Student: The target is large ribosomal subunit protein uL11 from an unclassified Candidatus Bathyarchaeota.

Target sequence: MVEKKFNFIVPGGGATGGPPIGPALGPMGVNIMQIVAEINKQTGEYKGTPVPVDVFIDTDTRAFSVKVGMLSTFALLTQAVGIQKGSGTPHSAKVGDLAFDQLVSVAKKKKAGLYAASLKAAAREVLGTCHSMGVTVDGKPAKEVQDLIKSGAYDAQLKED

Starting minibinder: SEEERRELKAMLENDLKMLKLFKKMAAAADDGDDSEEARARRARMERLMKAFEDYLMEELRKQ

Predicted structure:
């Protein structure tokens, strides 16, 4: 049994049988449109963002599987605060606010794409991104929230099971 | 810790790669809507992408 791995970047929910997927997978003798459909199924919640995907093909059986790779922090945050849906006020300098639970949800999605990543490391990256974009957390500046994490105020919510 | 630093660097590198692709996708998806609301949305997104890129470059320099 030989498994071949292919890496693609697709618009979420918008993969097609054209380049690069069609030409890359055509020589494998697989049902390209079935693979495209599975990609779109797994990436549909990330419409409007590039999503890395891995396609694995068993060269003997031509069975396939699709795995979503490491998601962009920018894409996850803009989705969470509603910027991509047009639900904010585009003329305002204020970008949005996250509940801490939403921040944890983003960090868990980010961690899932990095098998060995700790939740604290993922949360730290998400908070740094919030700071850079002007997104507040629980109505506080992201830096204040990082200080609260260092003091242990959010340890229960950051506990990994 | 060293493991956390390595993980952070990998996340930052992936985010920079994805941001470059996001910019290309946004440019290709321009529908030509020239309303005041559409221009404001594009301007805000451009500001956010630049701020995020600047953040990523600085954080990677620290690693």
């Amino acid at each position: 049994m030989v498994e071949k791995k292919f890496n693609f970047i697709v618009p979420g929910g918008g993969a097609t049988g054209g380049p690069p997927i069609g030409p890359a997978l055509g020589p494998m003798g697989v049902n390209i449109m079935q693979i495209v459909a599975e990609i779109n199924k797994q990436t549909g919640e990330y419409k409007g963002t590039p999503v890395p995907v891995d396609v694995f093909i068993d060269t003997d059986t031509r069975a396939f599987s699709v795995k979503v790779g490491m998601l962009s922090t920018f894409a996850l945050l803009t989705q969470a605060v509603g910027i991509q849906k047009g639900s904010g006020t585009p003329h305002s300098a204020k970008v949005g606010d996250l509940a801490f639970d939403q921040l944890v949800s983003v960090a868990k999605k980010k961690k899932a794409g990095l098998y060995a990543a700790s939740l604290k490391a993922a949360a730290r990256e998400v908070l740094g991104t919030c700071h850079s974009m002007g997104v507040t957390v629980d109505g506080k500046p992201a830096k204040e929230v990082q200080d609260l994490i260092k003091s242990g105020a959010y340890d229960a919510q950051l506990k990994e099971d | 810790s060293e493991e956390e630093r390595r993980e952070l660097k990998a996340m930052l590198e992936n985010d920079l790669k994805m941001l470059k692709l996001f910019k290309k996708m946004a440019a290709a998806a321009d529908d030509g809507d020239d309303s005041e609301e559409a221009r404001a949305r594009r301007a805000r997104m451009e500001r956010l992408m630049k701020a995020f890129e600047d953040y990523l470059m600085e954080e990677l320099r620290k690693q």

Tutor: Every structure and binding change here is a computational prediction, not an observation.

Student: Does the binder substitution Y55->H tend to improve or spoil predicted binding?

Tutor: It improves it greatly and gives us a new incumbent. On the binder's second helix, Y55 rests against target G128 and S132. Histidine keeps that seat, reaches target T129, and hydrogen bonds to both T129 and E125. Its compact ring probably places polar atoms where this target helix can use them.

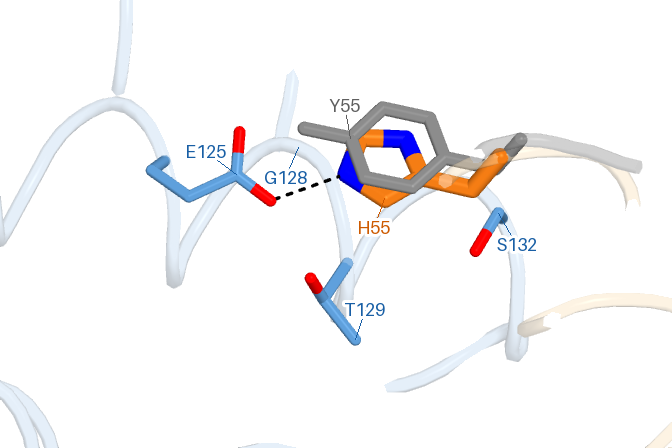
Y55->H beside target E125, G128, T129 and S132, with the old side chain gray, the new one orange and target residues blue. The close-ups each come from a single predicted structure, whose polar contacts are dashed; the discussion ignores those that don't recur across predictions.

Student: What is the predicted verdict on E4->K/A40->S/R44->N: tighter, looser or the same?

Tutor: Much looser, with no reliable bound arrangement. In the incumbent, E4 meets target A116 and A117, while A40 and R44 lean on the target's P90 loop, R44 also bonding to the backbone of S87. Both ends of the interface change, so the cause is unclear.

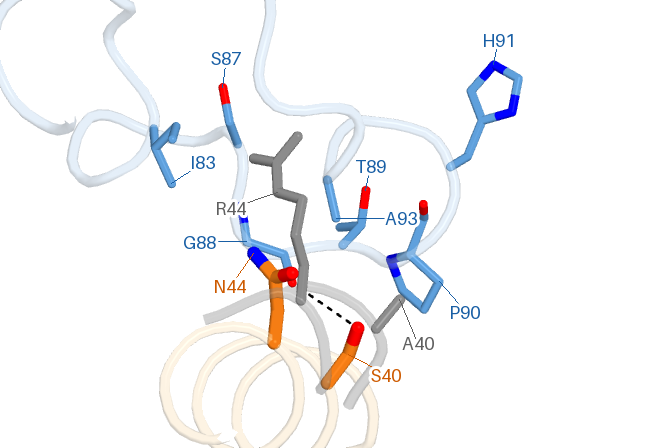
R44->N and A40->S near target S87, T89, P90 and H91.

Student: Is E7->I/M11->A a predicted improvement or a regression?

Tutor: A large regression, without a credible complex. On the binder's first helix, E7 hydrogen bonds to the backbone of target Y115, A116 and A117, and M11 lies against target M70, K110 and E125. Isoleucine's side chain cannot make those bonds and alanine lacks methionine's reach, so either could be responsible.

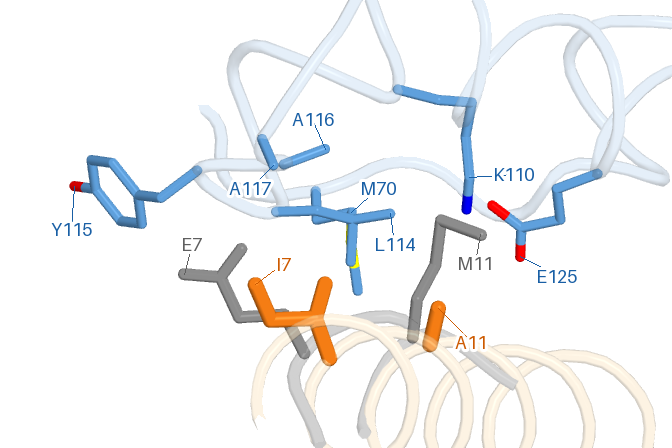
E7->I and M11->A with target M70, K110, L114 to A117 and E125.

Student: Should A40->K/R44->M/M49->W improve or spoil binding?

Tutor: It is expected to spoil it. W49 touches target F74 just as methionine does, but K40 and M44 lose their predecessors' hold on the target's P90 loop. Binder L21 and M25 also shed contacts around target G48 to P50. Releasing these loops may be the cost, though no substitution is isolated.

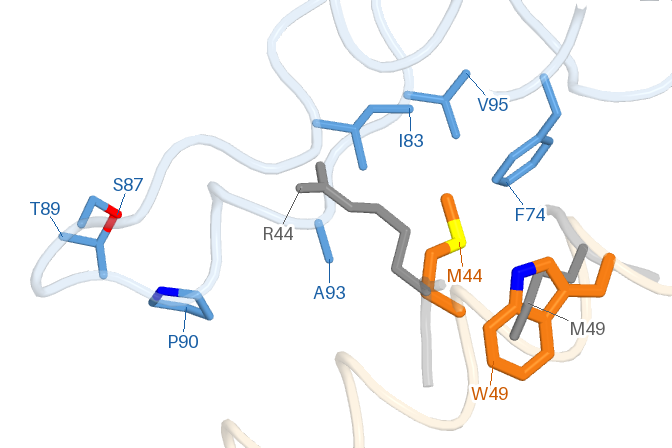
R44->M and M49->W near target F74, S87 and P90.

Student: And H55->S: tighter, looser or the same?

Tutor: Far looser in the prediction, which finds no dependable placement. Serine can hydrogen bond, but it is probably too short to link target E125 and T129 while covering G128 and S132, as histidine does. Polarity alone seems insufficient.

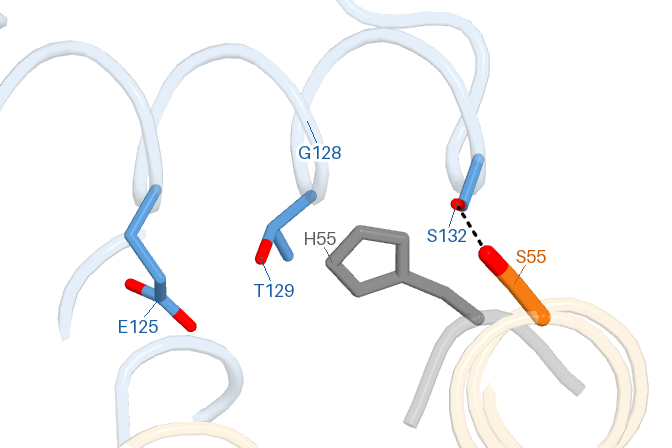
H55->S facing target E125, G128, T129 and S132.

Student: Is D15->R an improvement or a regression on the incumbent?

Tutor: A severe predicted regression, leaving the binding mode unresolved. Binder D15 nestles against target S72, hydrogen bonds to the backbone and side chain of T73, and forms a salt bridge with K110. Arginine brings bulk and a positive charge to a site that appears to suit a small, negative acceptor.

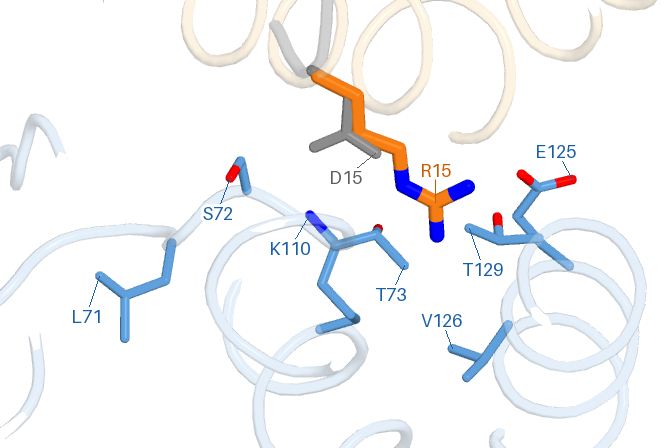
D15->R, overlaid on the earlier design's pose, among target S72, T73, K110 and E125.

Student: Does E4->L/D15->S tend to help or hurt?

Tutor: It hurts predicted binding badly, and no convincing complex emerges. L4 replaces an acid beside target A116 and A117. S15 is small and polar, but cannot reproduce aspartate's salt bridge to target K110. I suspect that loss, although the pair alone cannot settle it.

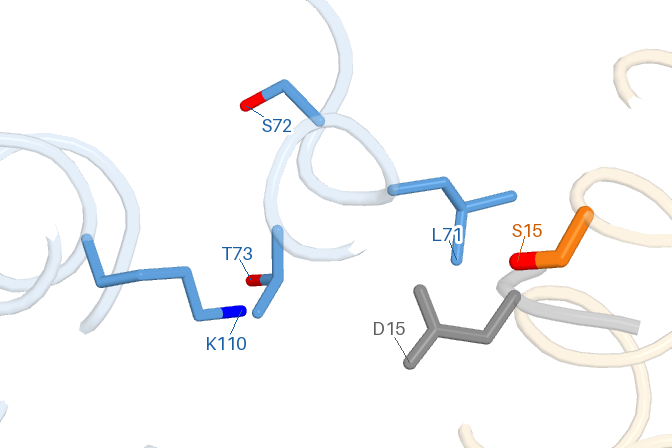
D15->S beside target L71, S72, T73 and K110.

Student: What is the verdict on E4->L/F22->L?

Tutor: Tighter, as modelled, and both substitutions carry forward. L4 keeps target A117 but leaves A116, and L22 meets target T49, P50 and F74, as phenylalanine does. The backbone of binder A51 gains a hydrogen bond to target S132. Leucine plausibly suits both largely nonpolar spots, but neither earns separate credit. Since L4 is tolerated here, D15->S looks like the previous round's problem.

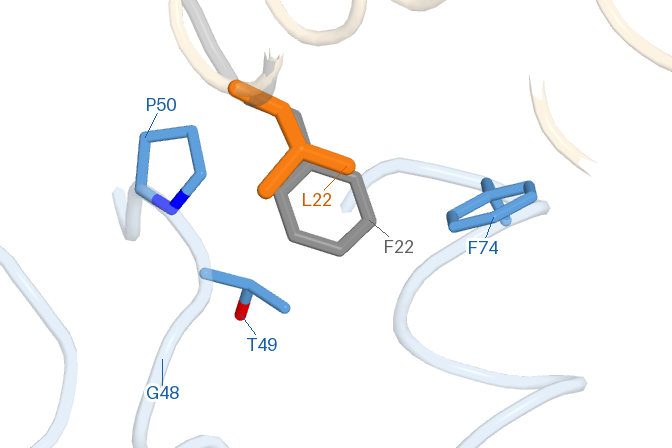
F22->L against target G48, T49, P50 and F74.

Student: Is E7->V/M18->R an improvement or a regression?

Tutor: A large computed regression, with no trustworthy docking. Valine removes the carboxylate with which binder E7 holds the target's Y115 to A117 backbone. Arginine puts a charge where binder M18 sits against target I9, P50 and S72, a mostly nonpolar patch. Either could do the damage.

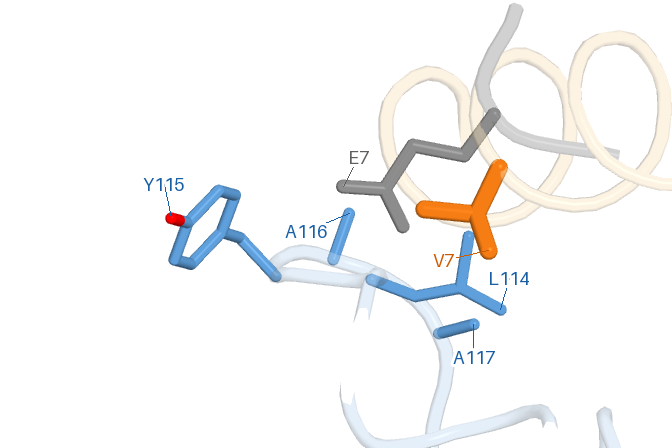
E7->V, superimposed on the earlier design's pose, beside target L114, Y115, A116 and A117.

Student: Would L12->I/F52->L improve or spoil binding?

Tutor: The prediction is that it spoils it. Binder position 12 only grazes target E125 either way. F52 spans target T73, F74 and T129, whereas leucine retains only F74. Elsewhere, binder A40 leaves target P90 and H91, and binder M45 leaves F74. The second helix may sit less well, but I cannot say which substitution causes that.

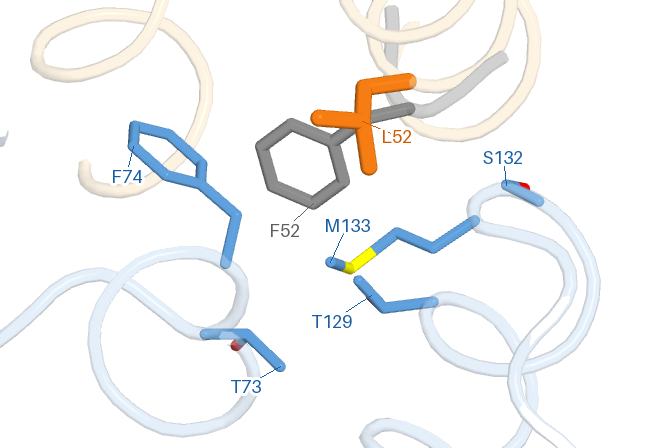
F52->L near target T73, F74 and T129.

Student: For E7->Q, is it tighter, looser or the same?

Tutor: Looser, by prediction. Glutamine still bonds to the backbone of target Y115 and A116 but loses A117, and binder A51 loses its bond to target S132. Glutamate has similar length but accepts hydrogen bonds through both oxygens, which probably suits a run of backbone NH groups better.

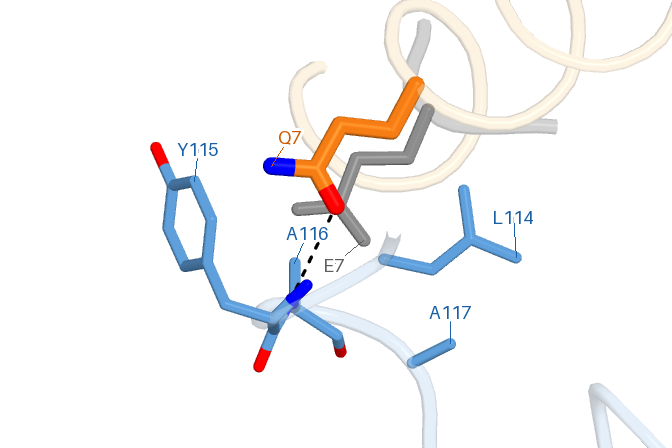
E7->Q along target L114, Y115, A116 and A117.

Student: Is N14->H/R44->Q/F52->N an improvement or a regression?

Tutor: A predicted improvement, and it becomes the incumbent. H14 keeps asparagine's bond to the backbone of target M70 and also settles against that residue, while binder M11 gains target L114. Q44 stays on target P90 but gives up arginine's backbone bonds to target T89 and K94. N52 retains only target F74, just like L52, so that narrower footprint cannot by itself explain the leucine result. H14 may contribute, but the contacts do not fully explain the gain.

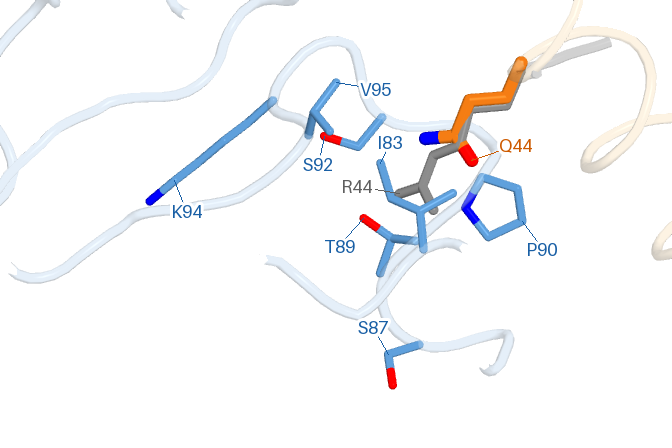
R44->Q near target T89, P90 and K94.

Student: Does E59->D tend to improve or spoil things?

Tutor: It spoils modelled binding. Either acid sits near the like charge of target E125. With aspartate, binder H55 loses its hydrogen bond to E125 and its snug fit against target T129. The shorter side chain seems to act indirectly, by unsettling the histidine a helical turn away.

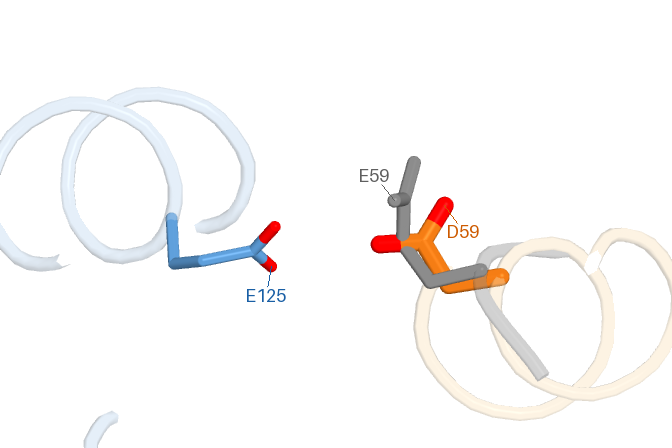
E59->D near target E125.

Student: What is the verdict on E3->D?

Tutor: About the same predicted binding, so the incumbent stays. Binder E3 lies against target A116, which aspartate only brushes. This peripheral contact apparently contributes little.

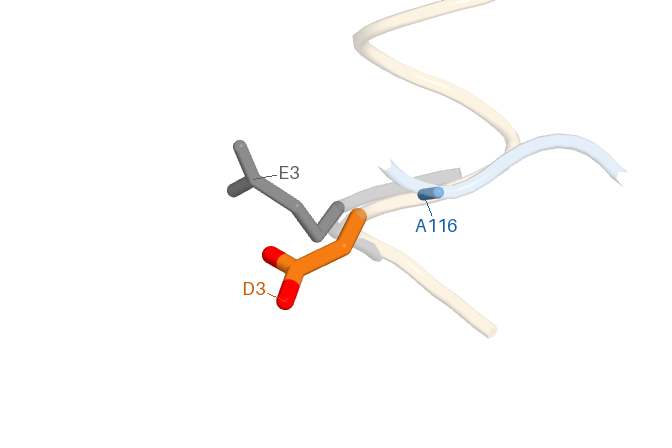
E3->D beside target A116.

Student: Is D15->Y/L21->M/L22->F an improvement or a regression?

Tutor: A steep predicted regression, with no settled pose. Binder L21 covers target I9 and P50, and L22 covers P50 and F74. Their replacements remain hydrophobic, and F22 is already accommodated in earlier incumbents. That makes Y15 the likeliest cause, since it puts a bulky, neutral ring in aspartate's place by target T73 and K110.

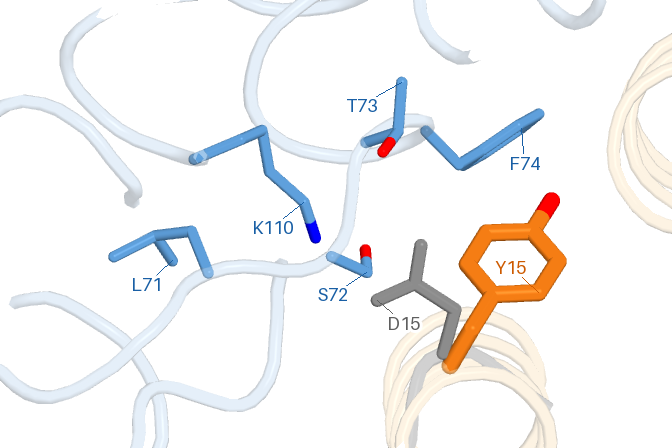
D15->Y, laid over the earlier design's pose, near target S72, T73, F74 and K110.

Student: Should E37->I/R47->D/H55->K help or hurt?

Tutor: It is expected to hurt greatly, and the binder finds no reliable position. Binder E37 has no lasting target contact, but R47 bonds to the backbone of target P90, a donor role aspartate cannot fill. K55 might pair with target E125, yet lacks histidine's ring to fit against G128, T129 and S132. Their separate effects are unknown.

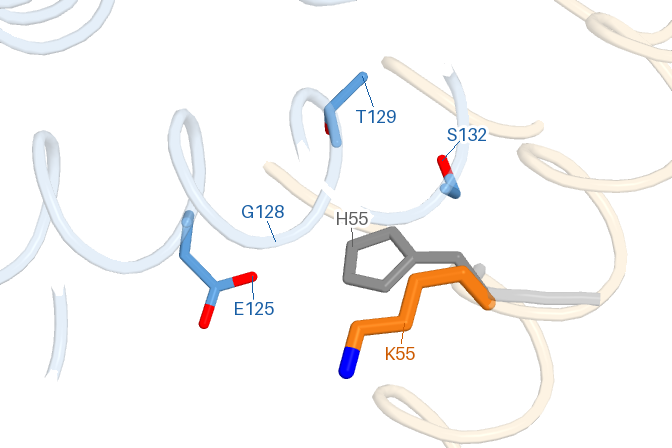
H55->K facing target E125, G128, T129 and S132.

Student: And D15->H/M25->E: tighter, looser or the same?

Tutor: Much looser as computed, without a believable complex. H15 removes the negative partner of target K110. E25 puts a charge where methionine lies across target P11, T49 and P50. Both look unfavorable, and the result does not separate them.

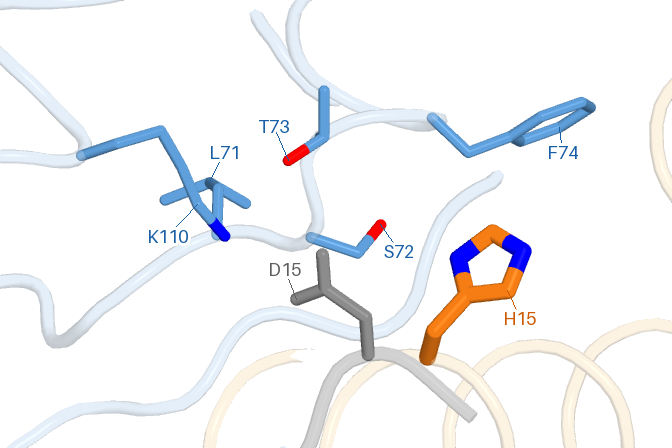
D15->H, placed on the earlier design's pose, near target S72, T73, F74 and K110.

Student: Which design comes out best overall?

Tutor: The one carrying E4->L/N14->H/F22->L/R44->Q/F52->N/Y55->H. It has a confidently modelled interface and is predicted to bind far better than the start.

Its sequence is: SEELRRELKAMLEHDLKMLKLLKKMAAAADDGDDSEEARARRAQMERLMKANEDHLMEELRKQ

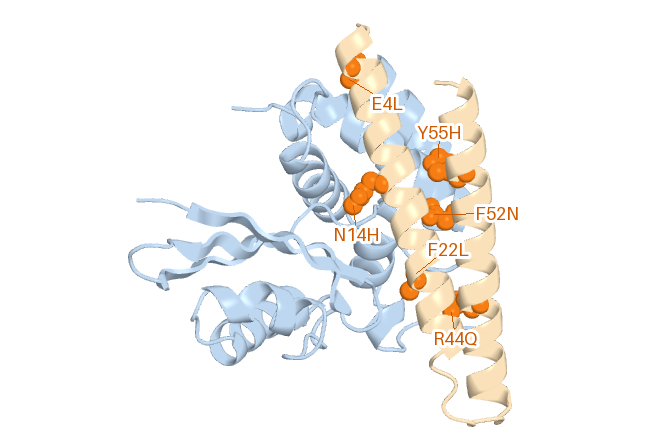
The whole final complex, with the target pale blue, the binder pale orange and side chains that differ from the start as orange spheres.

Student: What does this target want from a binder?

Tutor: The predictions favor precisely fitted polar side chains at three binder positions: glutamate at 7 for the target's Y115 to A117 backbone, aspartate at 15 for target T73 and K110, and histidine at 55 for target E125 and T129. Glutamate at binder position 59 appears to support that histidine.

Around these, the favored design keeps hydrophobic side chains: M11 against target K110 and L114, then M18, L21, L22 and M25 across the target's I9 and P50 patch, and M45, L48 and M49 around target F74. Binder A40 and Q44 rest on the target's P90 loop, and H14 meets target M70. The evidence for these is less direct, coming from contacts and combined substitutions. Binder position 52 need not be aromatic, and position 3 accepts either acid.

The predictions argue against removing the charge at binder position 7 or 15, swapping H55 for serine or tyrosine, or shortening E59. More tentatively, they discourage putting charges on the target's nonpolar patch or letting go of its P90 loop.